User: The target is the BppU N-terminal domain-containing protein from Phascolarctobacterium.

Target sequence: MINAFQNNITMTRGDDCKINIEISTADGEVYTPADGDVVKLYVKKEGLEKSLEEQPEIITKTFEKVSVENTDGEGTTTKLVATIAAADTKNLETGMYKYGVKLTTAEGKVYTVVMPSTFTIEEGIAK

Starting minibinder: MKKYSGSLSFLVVRRYDYDDGYYYYRGILAYYYYDEEEGEQEIDYFEVEQKEEDTSLDEAYDSLYKQAIKRLNQ

Predicted starting complex, target first:
């Protein structure tokens, strides 16, 4: 159970994947990014001789705001969705990578909202 | 005190089932609950699946998300 909820992602190489995250304020309230905010996912390979910050971005995706109706029918809830397309991984080596998520506010402040976590790409049946 | 934090809340991946030979979409939902024994809020997850058939990733996402929320409210 502890490892099951460490934000780790496992997907098959060459398949599509959709990722939701939820951002919260210090008070525990759900934060909906403002129109000028940018939320990005970064996938990197760890190297022995370079820090993760120095590694090239292998995959970079911007989260989109998607509105859904609340279950009680009153108002909407905004979801943050990023899509990993088949083409993003089909030529990558299988194995363990790292991913993280950053919020850049409209004022230019940067927050890491998902700390580096494991992103595992598994071998598929076909490319 | 960190102003913003976040976590993975829902994930939709495609998978192959070796037993029946079909592709599925799997949705994984994170949810919060209060653990009375620990006296604190905890987080756990569960999975929902559907066959890929002719559905797109977007259609599967919508369907699996609704399925997961319905089960959460049971």
């Amino acid at each position: 159970m502890i490892n099951a909820f460490q934000n780790n992602i496992t997907m098959t190489r060459g398949d599509d994947c959709k990722i939701n995250i939820e951002i919260s304020t210090a008070d525990g309230e759900v934060y909906t990014p403002a129109d000028g905010d940018v939320v990005k996912l970064y996938v990197k390979k760890e190297g022995l001789e370079k820090s993760l910050e120095e590694q090239p971005e292998i995959i970079t995706k911007t989260f989109e705001k998607v509105s859904v109706e609340n279950t009680d029918g009153e108002g909407t809830t905004t979801k943050l969705v990023a899509t990993i397309a088949a083409a993003d991984t089909k030529n990558l080596e299988t194995g363990m990578y790292k991913y993280g998520v950053k919020l850049t506010t409209a004022e230019g402040k940067v927050y890491t909202v998902v700390m580096p976590s494991t992103f595992t790409i598994e071998e598929g049946i076909a490319k | 005190m960190k102003k913003y934090s976040g976590s993975l809340s829902f994930l939709v991946v495609r998978r192959y089932d070796y037993d029946d030979g079909y592709y599925y979409y799997r949705g994984i939902l994170a949810y919060y609950y209060y653990d009375e024994e620990e006296g604190e809020q905890e987080i756990d997850y569960f999975e929902v699946e559907q066959k890929e058939e002719d559905t797109s990733l977007d259609e599967a996402y919508d369907s699996l998300y609704k399925q997961a929320i319905k089960r959460l409210n049971q």

Expert: Every structure and binding effect here is a model's prediction, presumably a reasonable guess but not a measurement.

User: What does M1F+L8E do? Binder Met1 rests against target Ala26, while Leu8 packs against target Asn7 and Ile9 and hydrogen-bonds to Asn7 through its backbone.

Expert: This mutant is predicted to impair binding severely, with no reliable pose. Burying a charge beside Ile9 could be costly, but the two replacements cannot be judged separately.

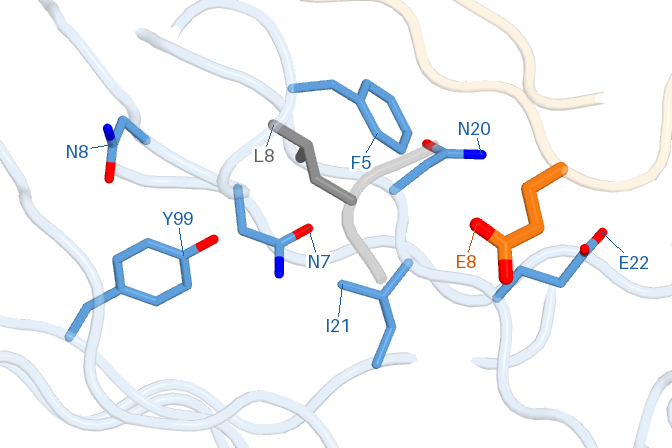
L8E overlaid on the earlier pose near target Asn7, Asn8 and Ile21, with the old side chain gray, the new one orange and target residues blue. The close-ups each come from a single predicted structure, whose polar contacts are dashed; the text follows the consensus of the predictions, so the two can differ.

User: What about I69L? Ile69, on the binder's helix, touches target Thr71.

Expert: Predicted binding is essentially unchanged, so the starting design remains the current lead. Leucine also touches Thr71, suggesting that either branched shape fits. Elsewhere, binder Arg14 gains a backbone hydrogen bond to target Asp16 and Tyr65 reaches target Val68, while Leu57 loses target Cys17.

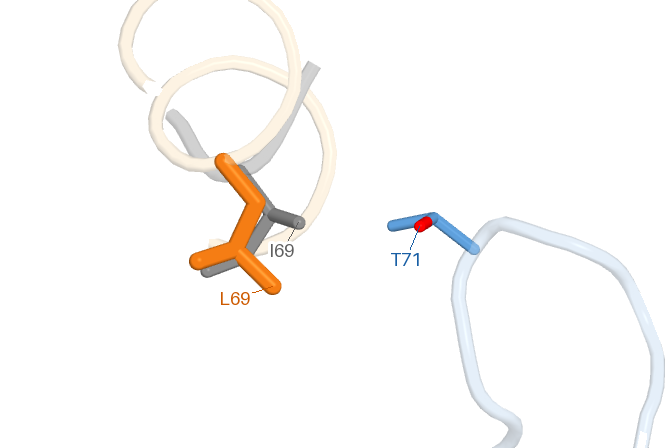
I69L beside target Thr71.

User: And L8F, replacing the leucine against target Asn7 and Ile9?

Expert: It is predicted to impair binding greatly, and its placement is uncertain. Phenylalanine is still hydrophobic, so the trouble is probably its larger, rigid ring.

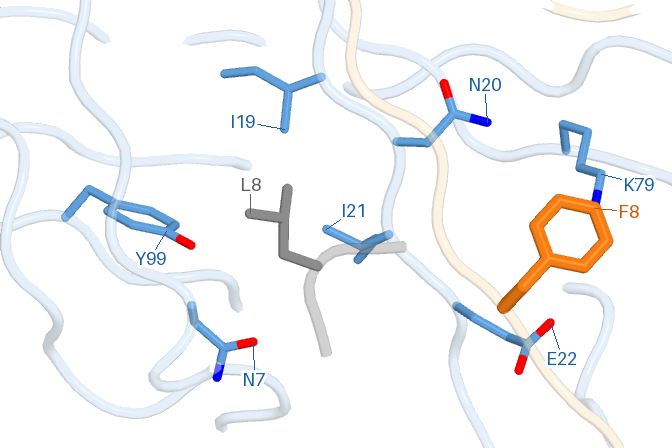
L8F overlaid on the earlier pose near target Asn7, Ile19 and Ile21.

User: How does L11E fare? Leu11, on the binder's first strand, contacts target Ile9 and Ile19.

Expert: The model expects binding to be badly impaired and settles on no pose. Two isoleucines likely favor a fitted hydrocarbon neighbor and offer a carboxylate no compensation for shedding water.

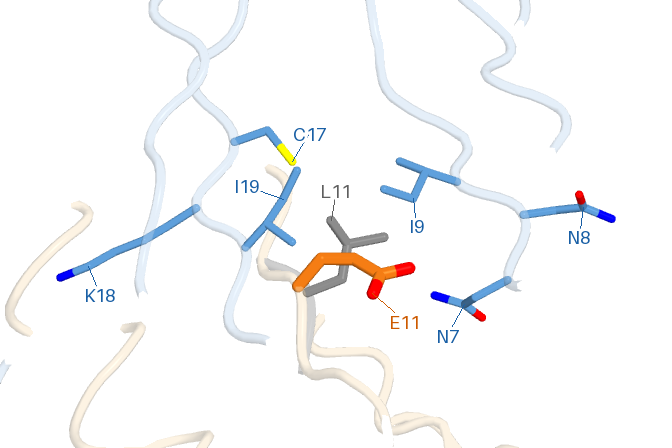
L11E near target Ile9, Cys17 and Ile19.

User: What happens with L8H, at the same Asn7 and Ile9 contact on the target?

Expert: Again the mutant is predicted to impair binding heavily, without a dependable complex. Histidine is both polar and ring-shaped; the site seems to prefer leucine's compact, nonpolar form.

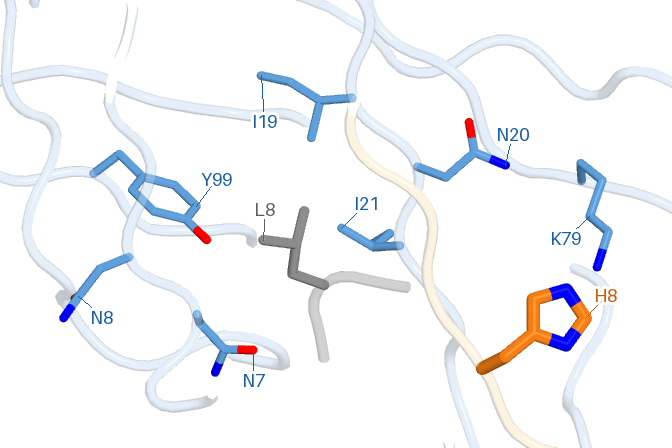
L8H overlaid on the earlier pose near target Asn7, Ile19 and Tyr99.

User: And R14Y? Binder Arg14 lies against target Asp15 and forms a salt bridge with it.

Expert: A large impairment of binding is predicted, with no trustworthy pose. Tyrosine lacks a positive charge, so losing the salt bridge is a plausible cause.

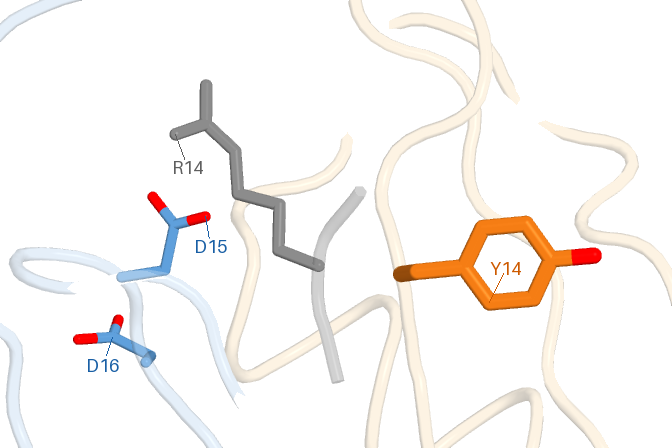
R14Y overlaid on the earlier pose beside target Asp15 and Asp16.

User: What does L57A do? Leu57 reaches from the binder's helix to target Asp16, Cys17 and Lys18.

Expert: Shortening it is predicted to impair binding sharply, leaving the docking unresolved. Alanine probably cannot span that gap, and may also support the binder's own fold less well.

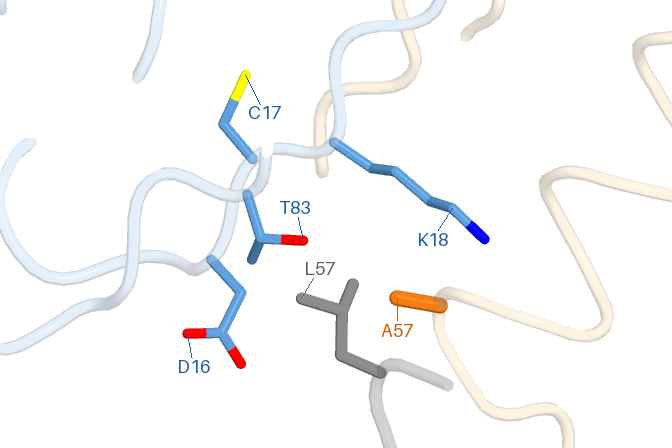
L57A near target Asp16, Cys17 and Lys18.

User: How about Y4P? Binder Tyr4 nestles among target Ile23, Thr25, Tyr31, Leu103 and Tyr111.

Expert: This replacement is predicted to impair binding, and no convincing pose emerges. Proline likely leaves much of that hydrophobic pocket empty, and it suits a strand poorly because it lacks an amide hydrogen.

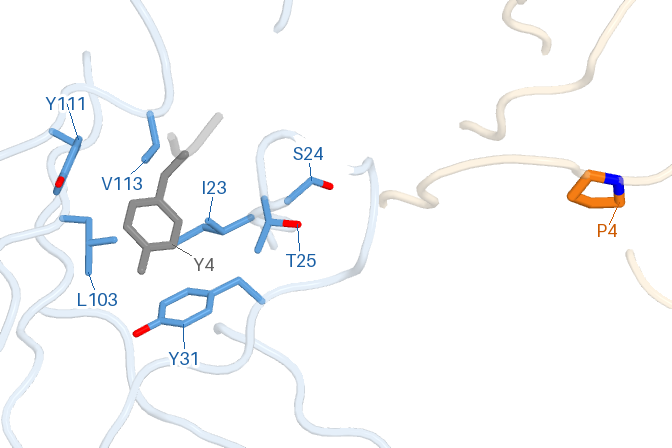
Y4P overlaid on the earlier pose near target Ile23, Tyr31, Leu103 and Tyr111.

User: And G6Y? Binder Gly6 makes a backbone hydrogen bond with target Val113.

Expert: Predicted binding is severely impaired, and the model cannot place the binder with confidence. The backbones probably approach too closely here to admit a ring.

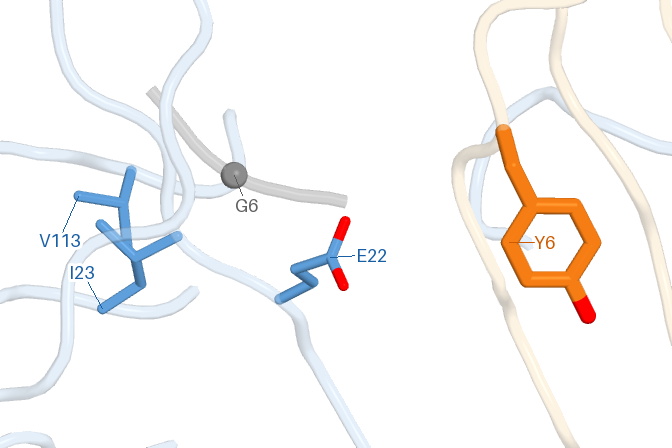
G6Y overlaid on the earlier pose near target Glu22, Ile23 and Val113.

User: What about Y45F? Tyr45, on the binder's third strand, has no consistent target contact.

Expert: Binding is predicted to stay about level, so the replacement is not kept. Phe45 meets target Ala4 and Phe5, and binder Tyr65 reaches target Val68, but binder Ile43 loses Phe5. These shifts may cancel out.

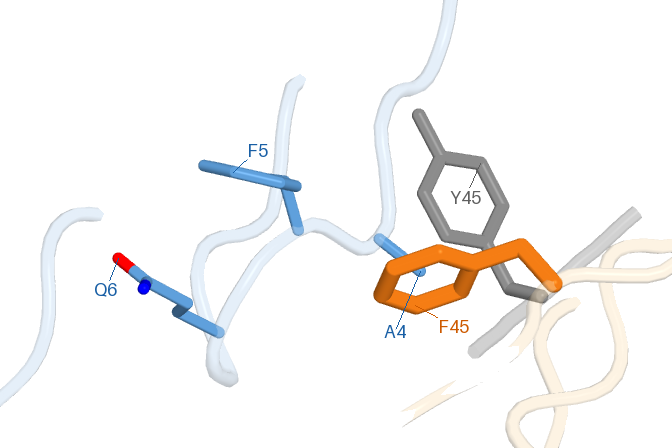
Y45F beside target Ala4, Phe5 and Gln6.

User: What does M1V do to the binder's first residue, which rests on target Ala26?

Expert: It is predicted to improve binding and becomes the current lead. Valine only grazes Ala26, so the contacts do not explain the gain.

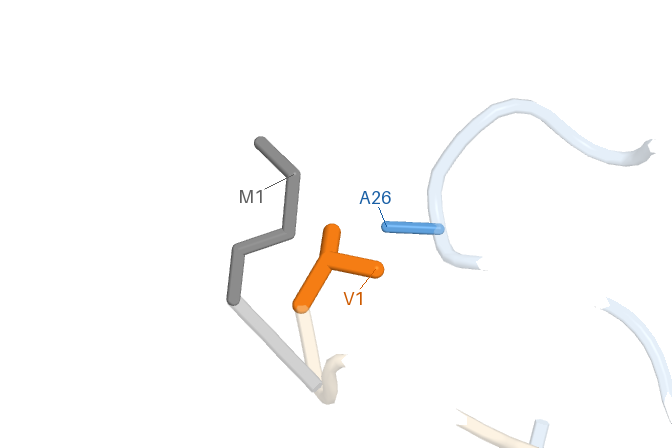
M1V beside target Ala26.

User: And R14E+Y23D on that lead? Binder Arg14 pairs with target Asp15, and binder Tyr23 just brushes target Ile125.

Expert: Together they are predicted to impair binding drastically, with no credible pose. Glutamate would put a negative charge beside Asp15 and Asp16. That fits the R14Y result, though Y23D may contribute too.

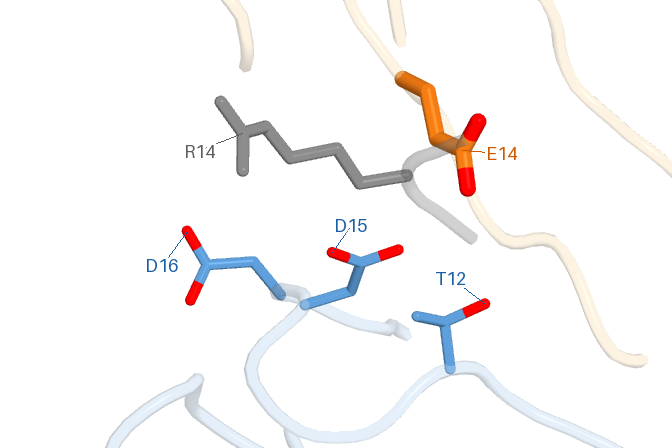
R14E near target Thr12, Asp15 and Asp16.

User: How does E42N+E47I fare? Both glutamates sit on the binder's third strand without steady target contacts.

Expert: The pair is predicted to improve binding, and both join the current lead. Neither new residue holds a target contact, although binder Arg14 gains a backbone hydrogen bond to target Asp16 and Leu11 loses target Cys17. Less negative charge or isoleucine's preference for strands might help indirectly, but neither replacement can be credited alone.

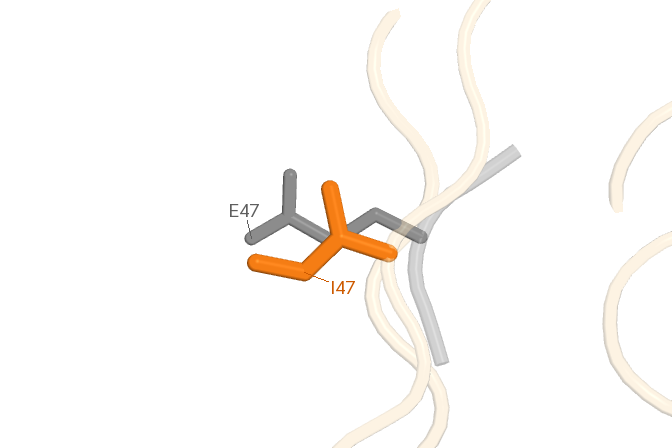
E47I, with no target residue close enough to draw.

User: What about V13L? Val13, on the binder's first strand, touches target Cys17.

Expert: Improved binding is predicted, and the current lead takes on Leu13. It keeps Cys17 and adds target Asn3 and Met11, while binder Ile47 now meets target Ile2. The longer side chain probably fills space that valine leaves open.

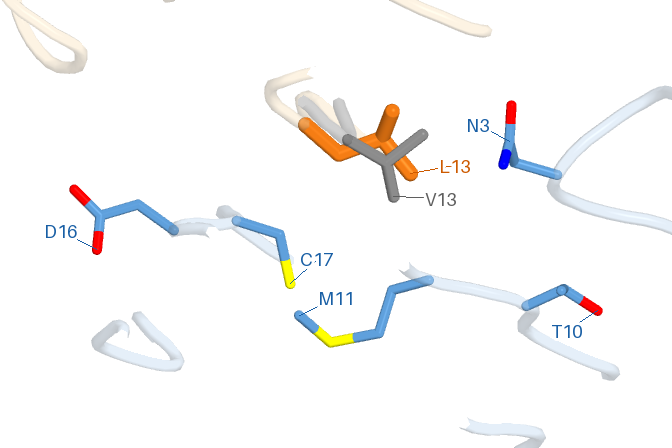
V13L near target Asn3, Met11 and Cys17.

User: And Y65I? In the current lead, the helix's Tyr65 lies against target Val68 and Lys79.

Expert: The prediction shows little change in binding, so tyrosine stays. Isoleucine keeps both contacts, suggesting that the ring is dispensable. Elsewhere, binder Arg14 loses its backbone bond to target Asp16, and Ile47 parts from target Ile2.

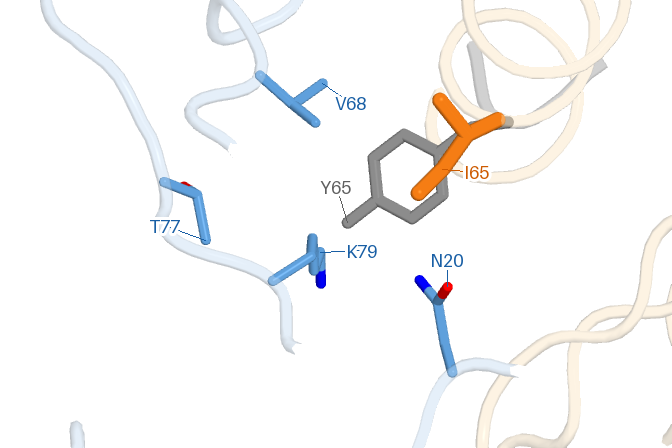
Y65I near target Val68 and Lys79.

User: What does L11Y do? Binder Leu11 now contacts target Asn3, Ile9 and Ile19.

Expert: The mutant is predicted to impair binding greatly and has no well-defined pose. Taken with L11E, this suggests a snug nonpolar site that accepts neither charge nor a bulky ring.

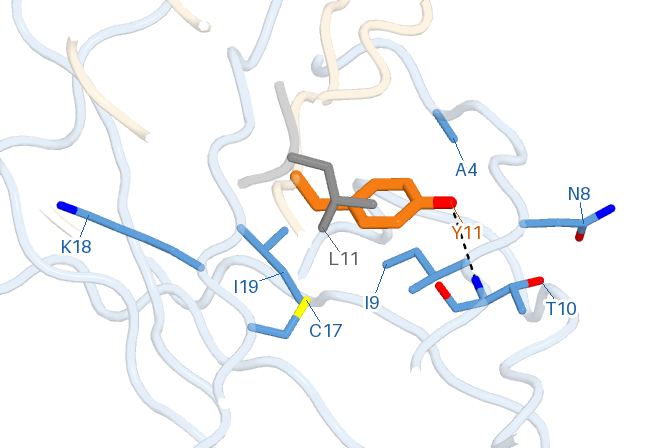
L11Y near target Ile9, Cys17 and Ile19.

User: Which design comes out best, and what does this target want?

Expert: The best carries M1V+V13L+E42N+E47I. It is predicted to bind far better than the start, with a confidently modelled interface.

Final sequence: VKKYSGSLSFLVLRRYDYDDGYYYYRGILAYYYYDEEEGEQNIDYFIVEQKEEDTSLDEAYDSLYKQAIKRLNQ

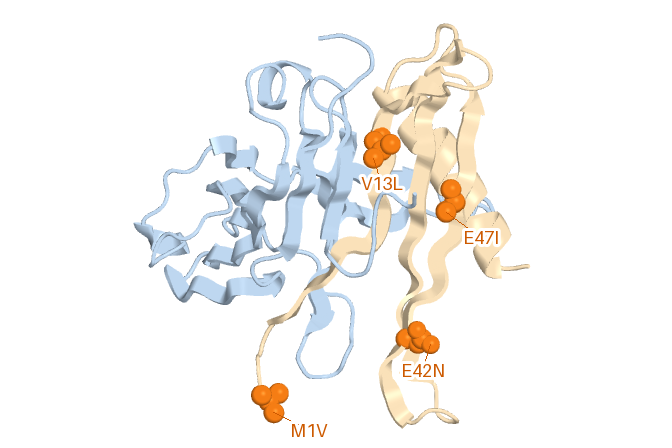
The whole final complex, with the target pale blue, the binder pale orange and side chains that differ from the start as orange spheres.

The predictions favor a binder strand that pairs backbone to backbone with the target from Asp16 to Ala26 and also bonds to Val113. Along it, they favor Tyr4 in the pocket by target Tyr31, Leu103 and Tyr111, glycine at the tight position 6, and leucines at 8, 11 and 13 against the nonpolar surface of target Ile9, Met11, Cys17 and Ile19. Positive Arg14 suits target Asp15.

On the binder's helix, Leu57 appears to need its reach, while positions 65 and 69 tolerate the hydrophobic alternatives tried. Valine at 1 and the Asn42 and Ile47 pair are also favored, for less clear reasons. The predictions argue against proline at 4, rings at 6, 8 or 11, buried charge in the leucine sites, losing the positive charge at 14, and trimming 57 to alanine.